# Minibinder design against a Thiotrichales PH domain-containing protein

The target was a PH domain-containing protein from Thiotrichales.

Target sequence: MTFKFMSEVFYFHFNVHGQRFEVQMERESLLENWFLTVKNTDSKETLASFMGQKTLVPDRQTAETILRQYVKE

Starting binder: MSKEFRKVIAGEIEDIGGYVSLTARYDSEERILTFDFTLEDPKGEEIDYEVREETTEEVTREELEKIAEKEFEKFKERMLKEYKEKELKKLQ

In silico complex, binder last:
């Protein structure tokens, strides 16, 4: 039995000033850059969508750093 | 007609008190295996993670259950390792 990678997606959730946000990091190959989406999940507004470097670590600290580019404290 | 097998596993991460769940699903027509993880860390912060893979052979229900159990334990171990590494860095 072998498996062929198709995709992976990480979703990170944050509360800032009483609003809920989500940072999504998605890729369809381990060799490609991340596709990132920043959303306000309460308003359903997409704040940003862009490509990030494939070397980005999909962890909460990275996601929070990205979020802070669009959402101030 | 397509058949979908699934397995749900959940448990606490004993060492740190977080929570992990996995829903493993297999679509036999498309031969797509989907893992959906939810992690809640000790502070209540939630991470969702999905990975999709195509299989070269048809997966049985029994095989799905074994795969899911193995992937769940691997994910728990990875999360625990990452948590411990972050705590160690705070001491530097």
């Amino acid at each position: 039995m072998t498996f062929k990678f198709m995709s992976e997606v990480f979703y990170f959730h944050f509360n800032v000033h009483g609003q809920r946000f989500e940072v999504q990091m998605e890729r369809e190959s381990l060799l490609e850059n991340w596709f990132l989406t920043v959303k306000n999940t309460d308003s359903k507004e997409t704040l940003a969508s862009f490509m990030g470097q494939k070397t980005l670590v999909p962890d909460r600290q990275t996601a929070e750093t990205i979020l802070r580019q669009y959402v101030k404290e | 007609m397509s058949k979908e097998f699934r397995k749900v596993i959940a448990g606490e991460i004993e060492d740190i008190g977080g929570y992990v769940s996995l829903t493993a699903r297999y679509d036999s027509e498309e031969r797509i295996l989907t893992f959906d993880f939810t992690l809640e860390d000790p502070k209540g912060e939630e991470i969702d993670y999905e990975v999709r893979e195509e299989t070269t052979e048809e997966v049985t229900r029994e095989e799905l259950e074994k795969i899911a159990e193995k992937e769940f334990e691997k994910f728990k171990e990875r999360m625990l390792k990452e948590y411990k590494e972050k705590e160690l860095k705070k001491l530097q």

All structures and binding effects here were predicted computationally, not measured in a laboratory.

## 1. E45F and E50D

Relative to the starting baseline, E45F with E50D was predicted to strongly disfavor complex formation. Binder Glu45 had formed a salt bridge with target Arg60, and Glu50 a backbone hydrogen bond with target Val9. The variant could not be placed reliably. Phenylalanine cannot form the salt bridge, a possible cause, but neither mutation was isolated.

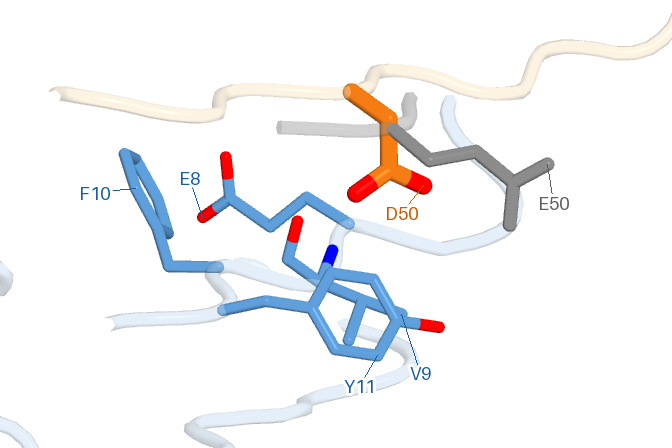
E50D near target Glu8 to Tyr11, with the variant overlaid on the earlier pose (old side chain gray, new orange, target blue). Each close-up shows one of several predicted models, with close polar atoms joined by dashes; some don't hold up in repeat predictions, and the text doesn't count them.

## 2. D48I and E53Y

With D48I and E53Y, predicted recognition of the target improved greatly, and both entered the baseline. Ile48 kept the backbone pairing and packing with target Tyr11 but lost the aspartate's hydrogen bond to target His13. Glu53 had packed against target Phe3 alone, whereas Tyr53 also reached Lys4 and Phe5. Binder Glu45 traded packing on target Arg60 for contacts with His13, Phe14 and the Asn15 backbone. Both new residues favor β-strands and suit aromatic neighbors, which may explain their joint benefit.

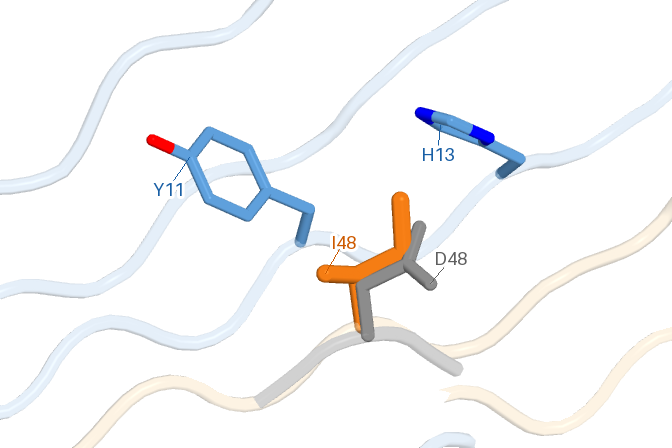
D48I beside target Tyr11 and His13.

## 3. K43R

Introduced into the baseline, K43R produced no net change in predicted binding and was not kept. Either residue in this binder loop hydrogen-bonded to target Asn15 through its backbone, so the side chain probably mattered little. Binder Arg78 gained a hydrogen bond to the target Pro58 backbone without evident benefit.

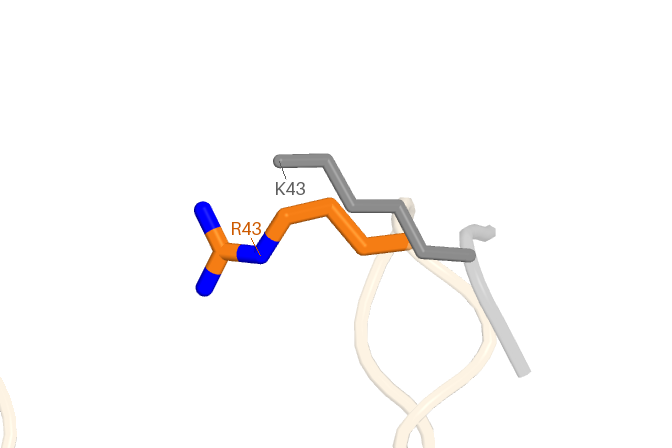
K43R, with no target residue near enough to draw.

## 4. V51T, R52W and E63F

Predicted affinity following V51T, R52W and E63F turned out far lower. Thr51 still touched target Glu8 but lost the valine's packing on Phe5. Trp52 kept the backbone bonds to target Met6 and Ser7 and added packing on Ser7 and Val9. Helix residue 63, previously grazing target Met1, now packed on Phe3, while binder Ile32 lost target Met6. The added aromatic contacts did not rescue the combination.

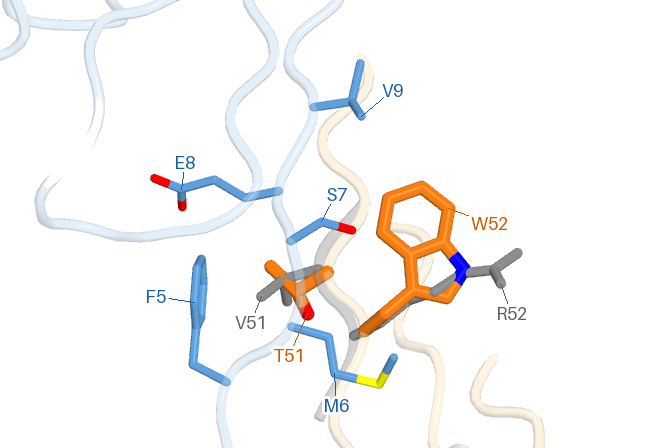
R52W and V51T along target Phe5 to Val9.

## 5. Y49V, R52T and Y53I

The computed binding verdict on Y49V, R52T and Y53I was much worse. Tyr49 had contacted target Glu8 and Phe10, Arg52 had paired with the Met6 and Ser7 backbone, and Tyr53 had covered Phe3 to Phe5. No dependable pose emerged. All three replacements suit β-strands, so strand preference alone was apparently insufficient.

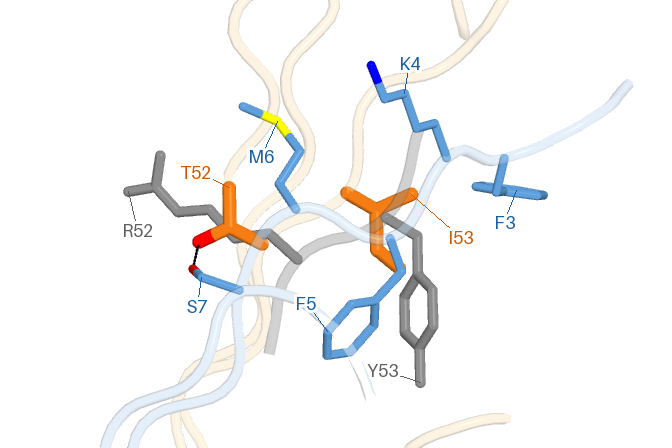
R52T and Y53I beside target Phe3 to Ser7.

## 6. Y49F

Y49F loosened the binder's predicted hold on the target. Phe49 stayed against target Phe10 but lost both the hydrogen bond and the packing with Glu8. Binder Arg78 again reached the target Pro58 backbone. Since only a hydroxyl was removed, its bond to the carboxylate probably mattered, and its absence may also have contributed in round 5.

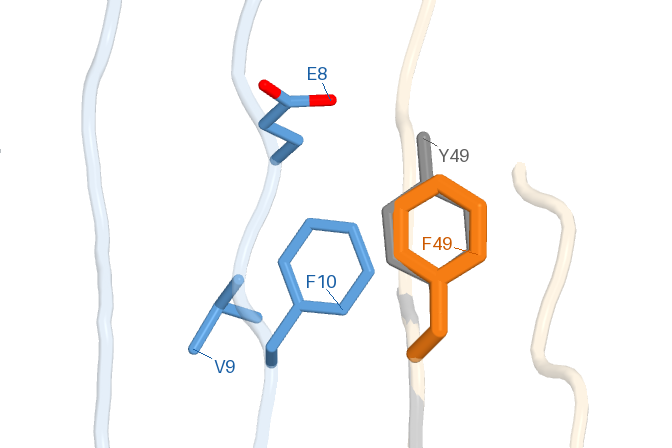
Y49F beside target Glu8, Val9 and Phe10.

## 7. V51T

Relative to the baseline, V51T alone strongly disfavored the modelled complex. As in round 4, position 51 kept target Glu8 and lost Phe5. Farther away, binder Glu45 shifted its packing from target His13 to Arg60, and Ile47 lost Arg60. Threonine has valine's shape but swaps a methyl for a hydroxyl, suggesting that Phe5 needs a nonpolar partner here. This mutation could have accounted for the loss in round 4.

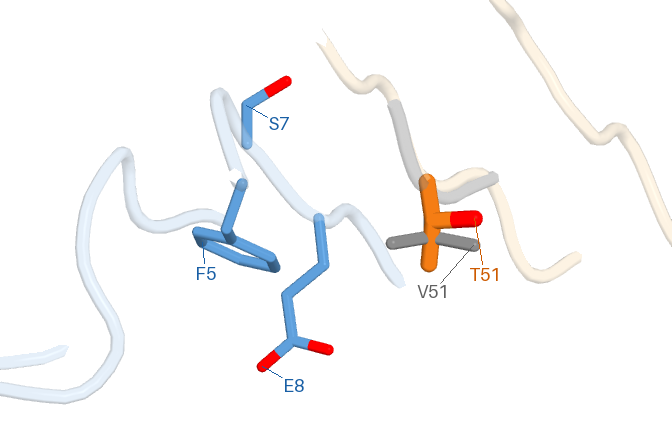
V51T near target Phe5, Ser7 and Glu8.

## 8. E50D and E54R

With E50D and E54R, predicted recognition continued essentially unaltered, and the baseline stood. Asp50 kept the backbone bond to target Val9. Arg54 kept the one to target Lys4 and still packed on Met6 despite the charge reversal. Both positions seemed to rely mainly on their backbones, which made E45F the likelier cause in round 1.

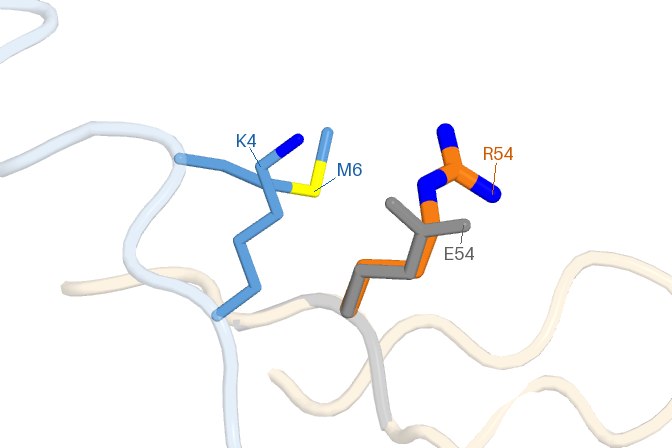
E54R beside target Lys4 and Met6.

## 9. E45D, Y53D and E54P

Together, E45D, Y53D and E54P produced a large predicted loss in binding, with no credible placement on the target. Glu45 had engaged target His13 to Asn15 and Arg60, Tyr53 had packed on Phe3 to Phe5, and Glu54 had paired with Lys4. Proline lacks an amide hydrogen and plausibly broke the strand pairing. A shorter acid at 45 or a charge beside the target's phenylalanines could also have hurt.

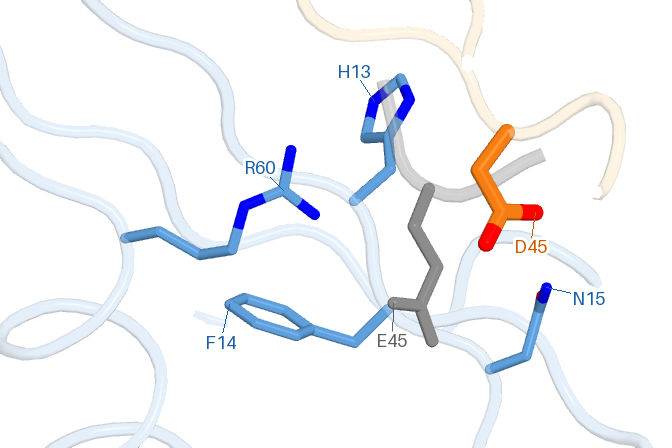
E45D near target His13, Phe14, Asn15 and Arg60, with the variant overlaid on the earlier pose.

## 10. Y53F and E54L

Computed affinity following Y53F and E54L was about unchanged, and neither was adopted. Phe53 covered target Phe3, Lys4 and Phe5 as tyrosine had, while Leu54 preserved the Lys4 backbone bond and Met6 packing. Unlike the hydroxyl of binder Tyr49, that of Tyr53 appeared dispensable.

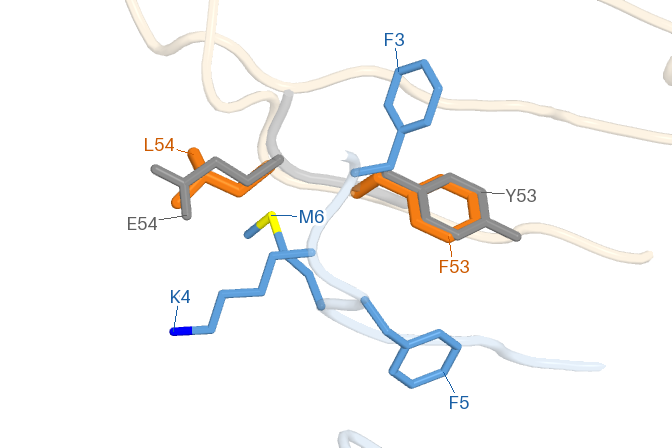
Y53F and E54L along target Phe3 to Met6.

## 11. L39A, E45R and I48Y

For L39A, E45R and I48Y, the predicted verdict was worse binding. Ala39 gave up the leucine's marginal contact with target Arg60, while Tyr48 preserved the interactions with target Tyr11. Arg45 replaced the salt bridge with a positive charge close to Arg60 and lost the contacts with target His13 to Asn15. Binder Glu46 also lost its backbone bond to His13, and Ile47 its packing on Arg60. Repulsion was a plausible cause, though not an isolated one.

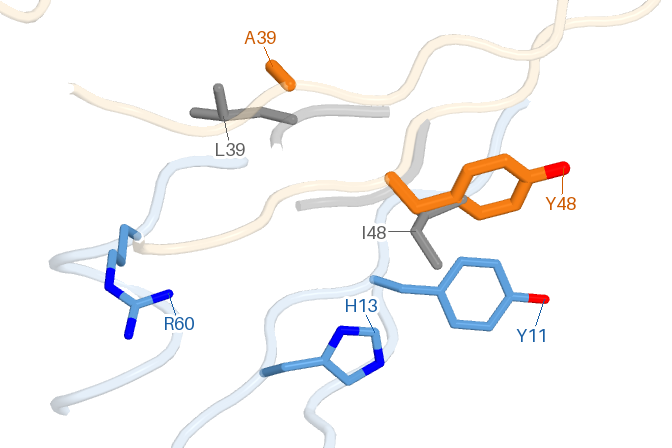
I48Y and L39A with target Tyr11, His13 and Arg60.

## 12. Y53G

Y53G left the modelled hold on the target neither tighter nor looser, and the baseline kept tyrosine. Gly53 only brushed target Phe3 to Met6. Binder Val51 gained target Phe3, and Thr55 and Ile67 reached Met1, while Glu54, Thr55 and Thr56 each lost a contact. This rearrangement may have compensated, but the ring was evidently not essential, cautioning against crediting round 2 to Tyr53 alone.

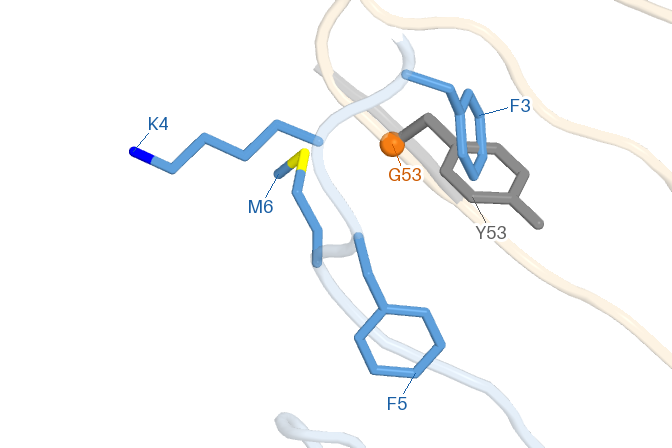
Y53G beside target Phe3 to Met6.

## 13. L39F

L39F was predicted to favor complex formation and joined the baseline. Like leucine, Phe39 made only glancing contact with target Arg60. Binder Arg78 gained its bond to the target Pro58 backbone, but that had also appeared without improvement in rounds 3 and 6. The contacts therefore left this gain unexplained.

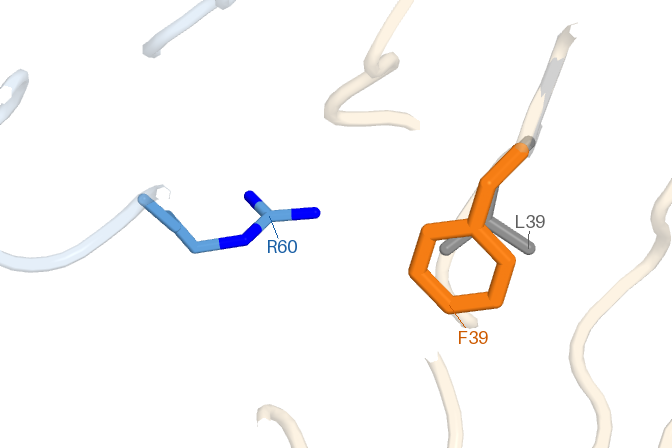
L39F near target Arg60.

## 14. I47V, V59L and K86Y

With I47V, V59L and K86Y, expected recognition improved, and all three were carried forward. Val47 kept target Phe12 but lost Arg60, and Leu59 packed on target Met1 as valine had. In the binder helix, Lys86 had placed a positive charge near Arg60. Tyr86 instead packed on target Arg60, Gln61 and Glu64 and hydrogen-bonded to Glu64. Exchanging repulsion for packing was an attractive explanation, although K86Y was never tested alone.

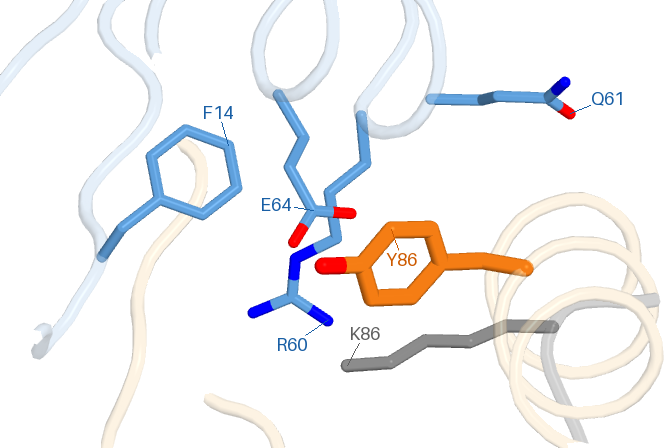
K86Y with target Phe14, Arg60, Gln61 and Glu64.

## 15. I32R, L59R and E63L

Introducing I32R, L59R and E63L produced no net change in computed binding, so they were dropped. Arg32 packed on target Met6 as isoleucine had, presumably through its aliphatic stem. Arg59 lost target Met1, but binder Leu63 and Ile67 now packed on it. A hydrogen bond to the target Thr2 backbone passed from binder Thr56 to Thr55, and Thr56 lost further contacts there. These exchanges may have balanced out.

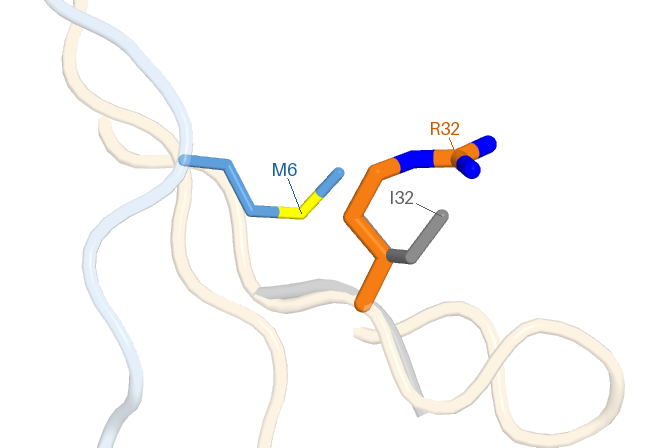
I32R beside target Met6.

## 16. E46D, I48M and R78K

Predicted affinity following E46D, I48M and R78K turned out about the same, leaving the baseline in place. Asp46 kept the backbone bond to target His13 but lost the packing. Met48 engaged target Tyr11 as isoleucine had. Lys78 lost the arginine's contacts with target Phe10 and Pro58, while binder Lys43 and Glu45 gained contacts with target Asn15. The lost interactions were apparently minor or offset.

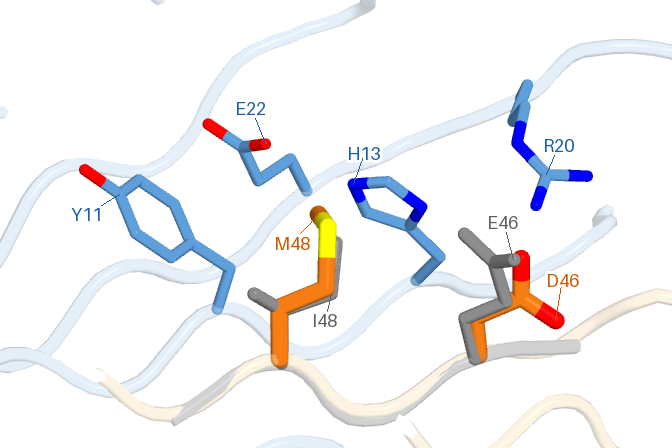
I48M and E46D with target Tyr11, His13, Arg20 and Glu22.

## Final design and target preferences

The best design came from round 14 and carried L39F, I47V, D48I, E53Y, V59L and K86Y. It had a confidently modelled interface and was predicted to bind far better than the start.

Final binder: MSKEFRKVIAGEIEDIGGYVSLTARYDSEERILTFDFTFEDPKGEEVIYEVRYETTEELTREELEKIAEKEFEKFKERMLKEYKEYELKKLQ

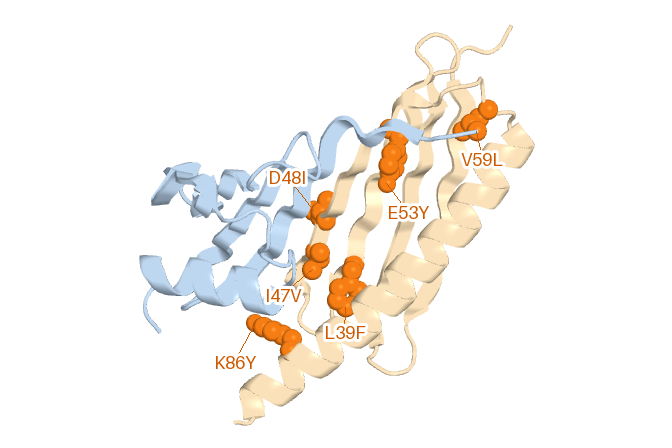
The final complex, with the target pale blue, the binder pale orange and mutated side chains as orange spheres.

The predictions favored a binder that paired backbone to backbone with the target's N-terminal strand, through binder positions 46, 48, 50, 52, 54 and 56. Several of these accepted different side chains, but proline is best avoided. The clearest side-chain preferences were nonpolar Val51 against target Phe5 and Tyr49 with its hydroxyl on target Glu8. A hydrophobic residue at 48 appeared to suit target Tyr11, while position 53 tolerated tyrosine, phenylalanine or glycine.

Around target Arg60, the predictions favored Phe39 and, with less certain individual credit, Glu45 and Tyr86. Every variant replacing Glu45 fared worse, though each carried other mutations. In the final model, Glu45 engaged target His13 to Asn15, binder Asp41 supplied the salt bridge to Arg60, and Tyr86 lay against the target helix. The results argued against a polar residue at 51, removal of the Tyr49 hydroxyl and, more tentatively, positive charge beside Arg60.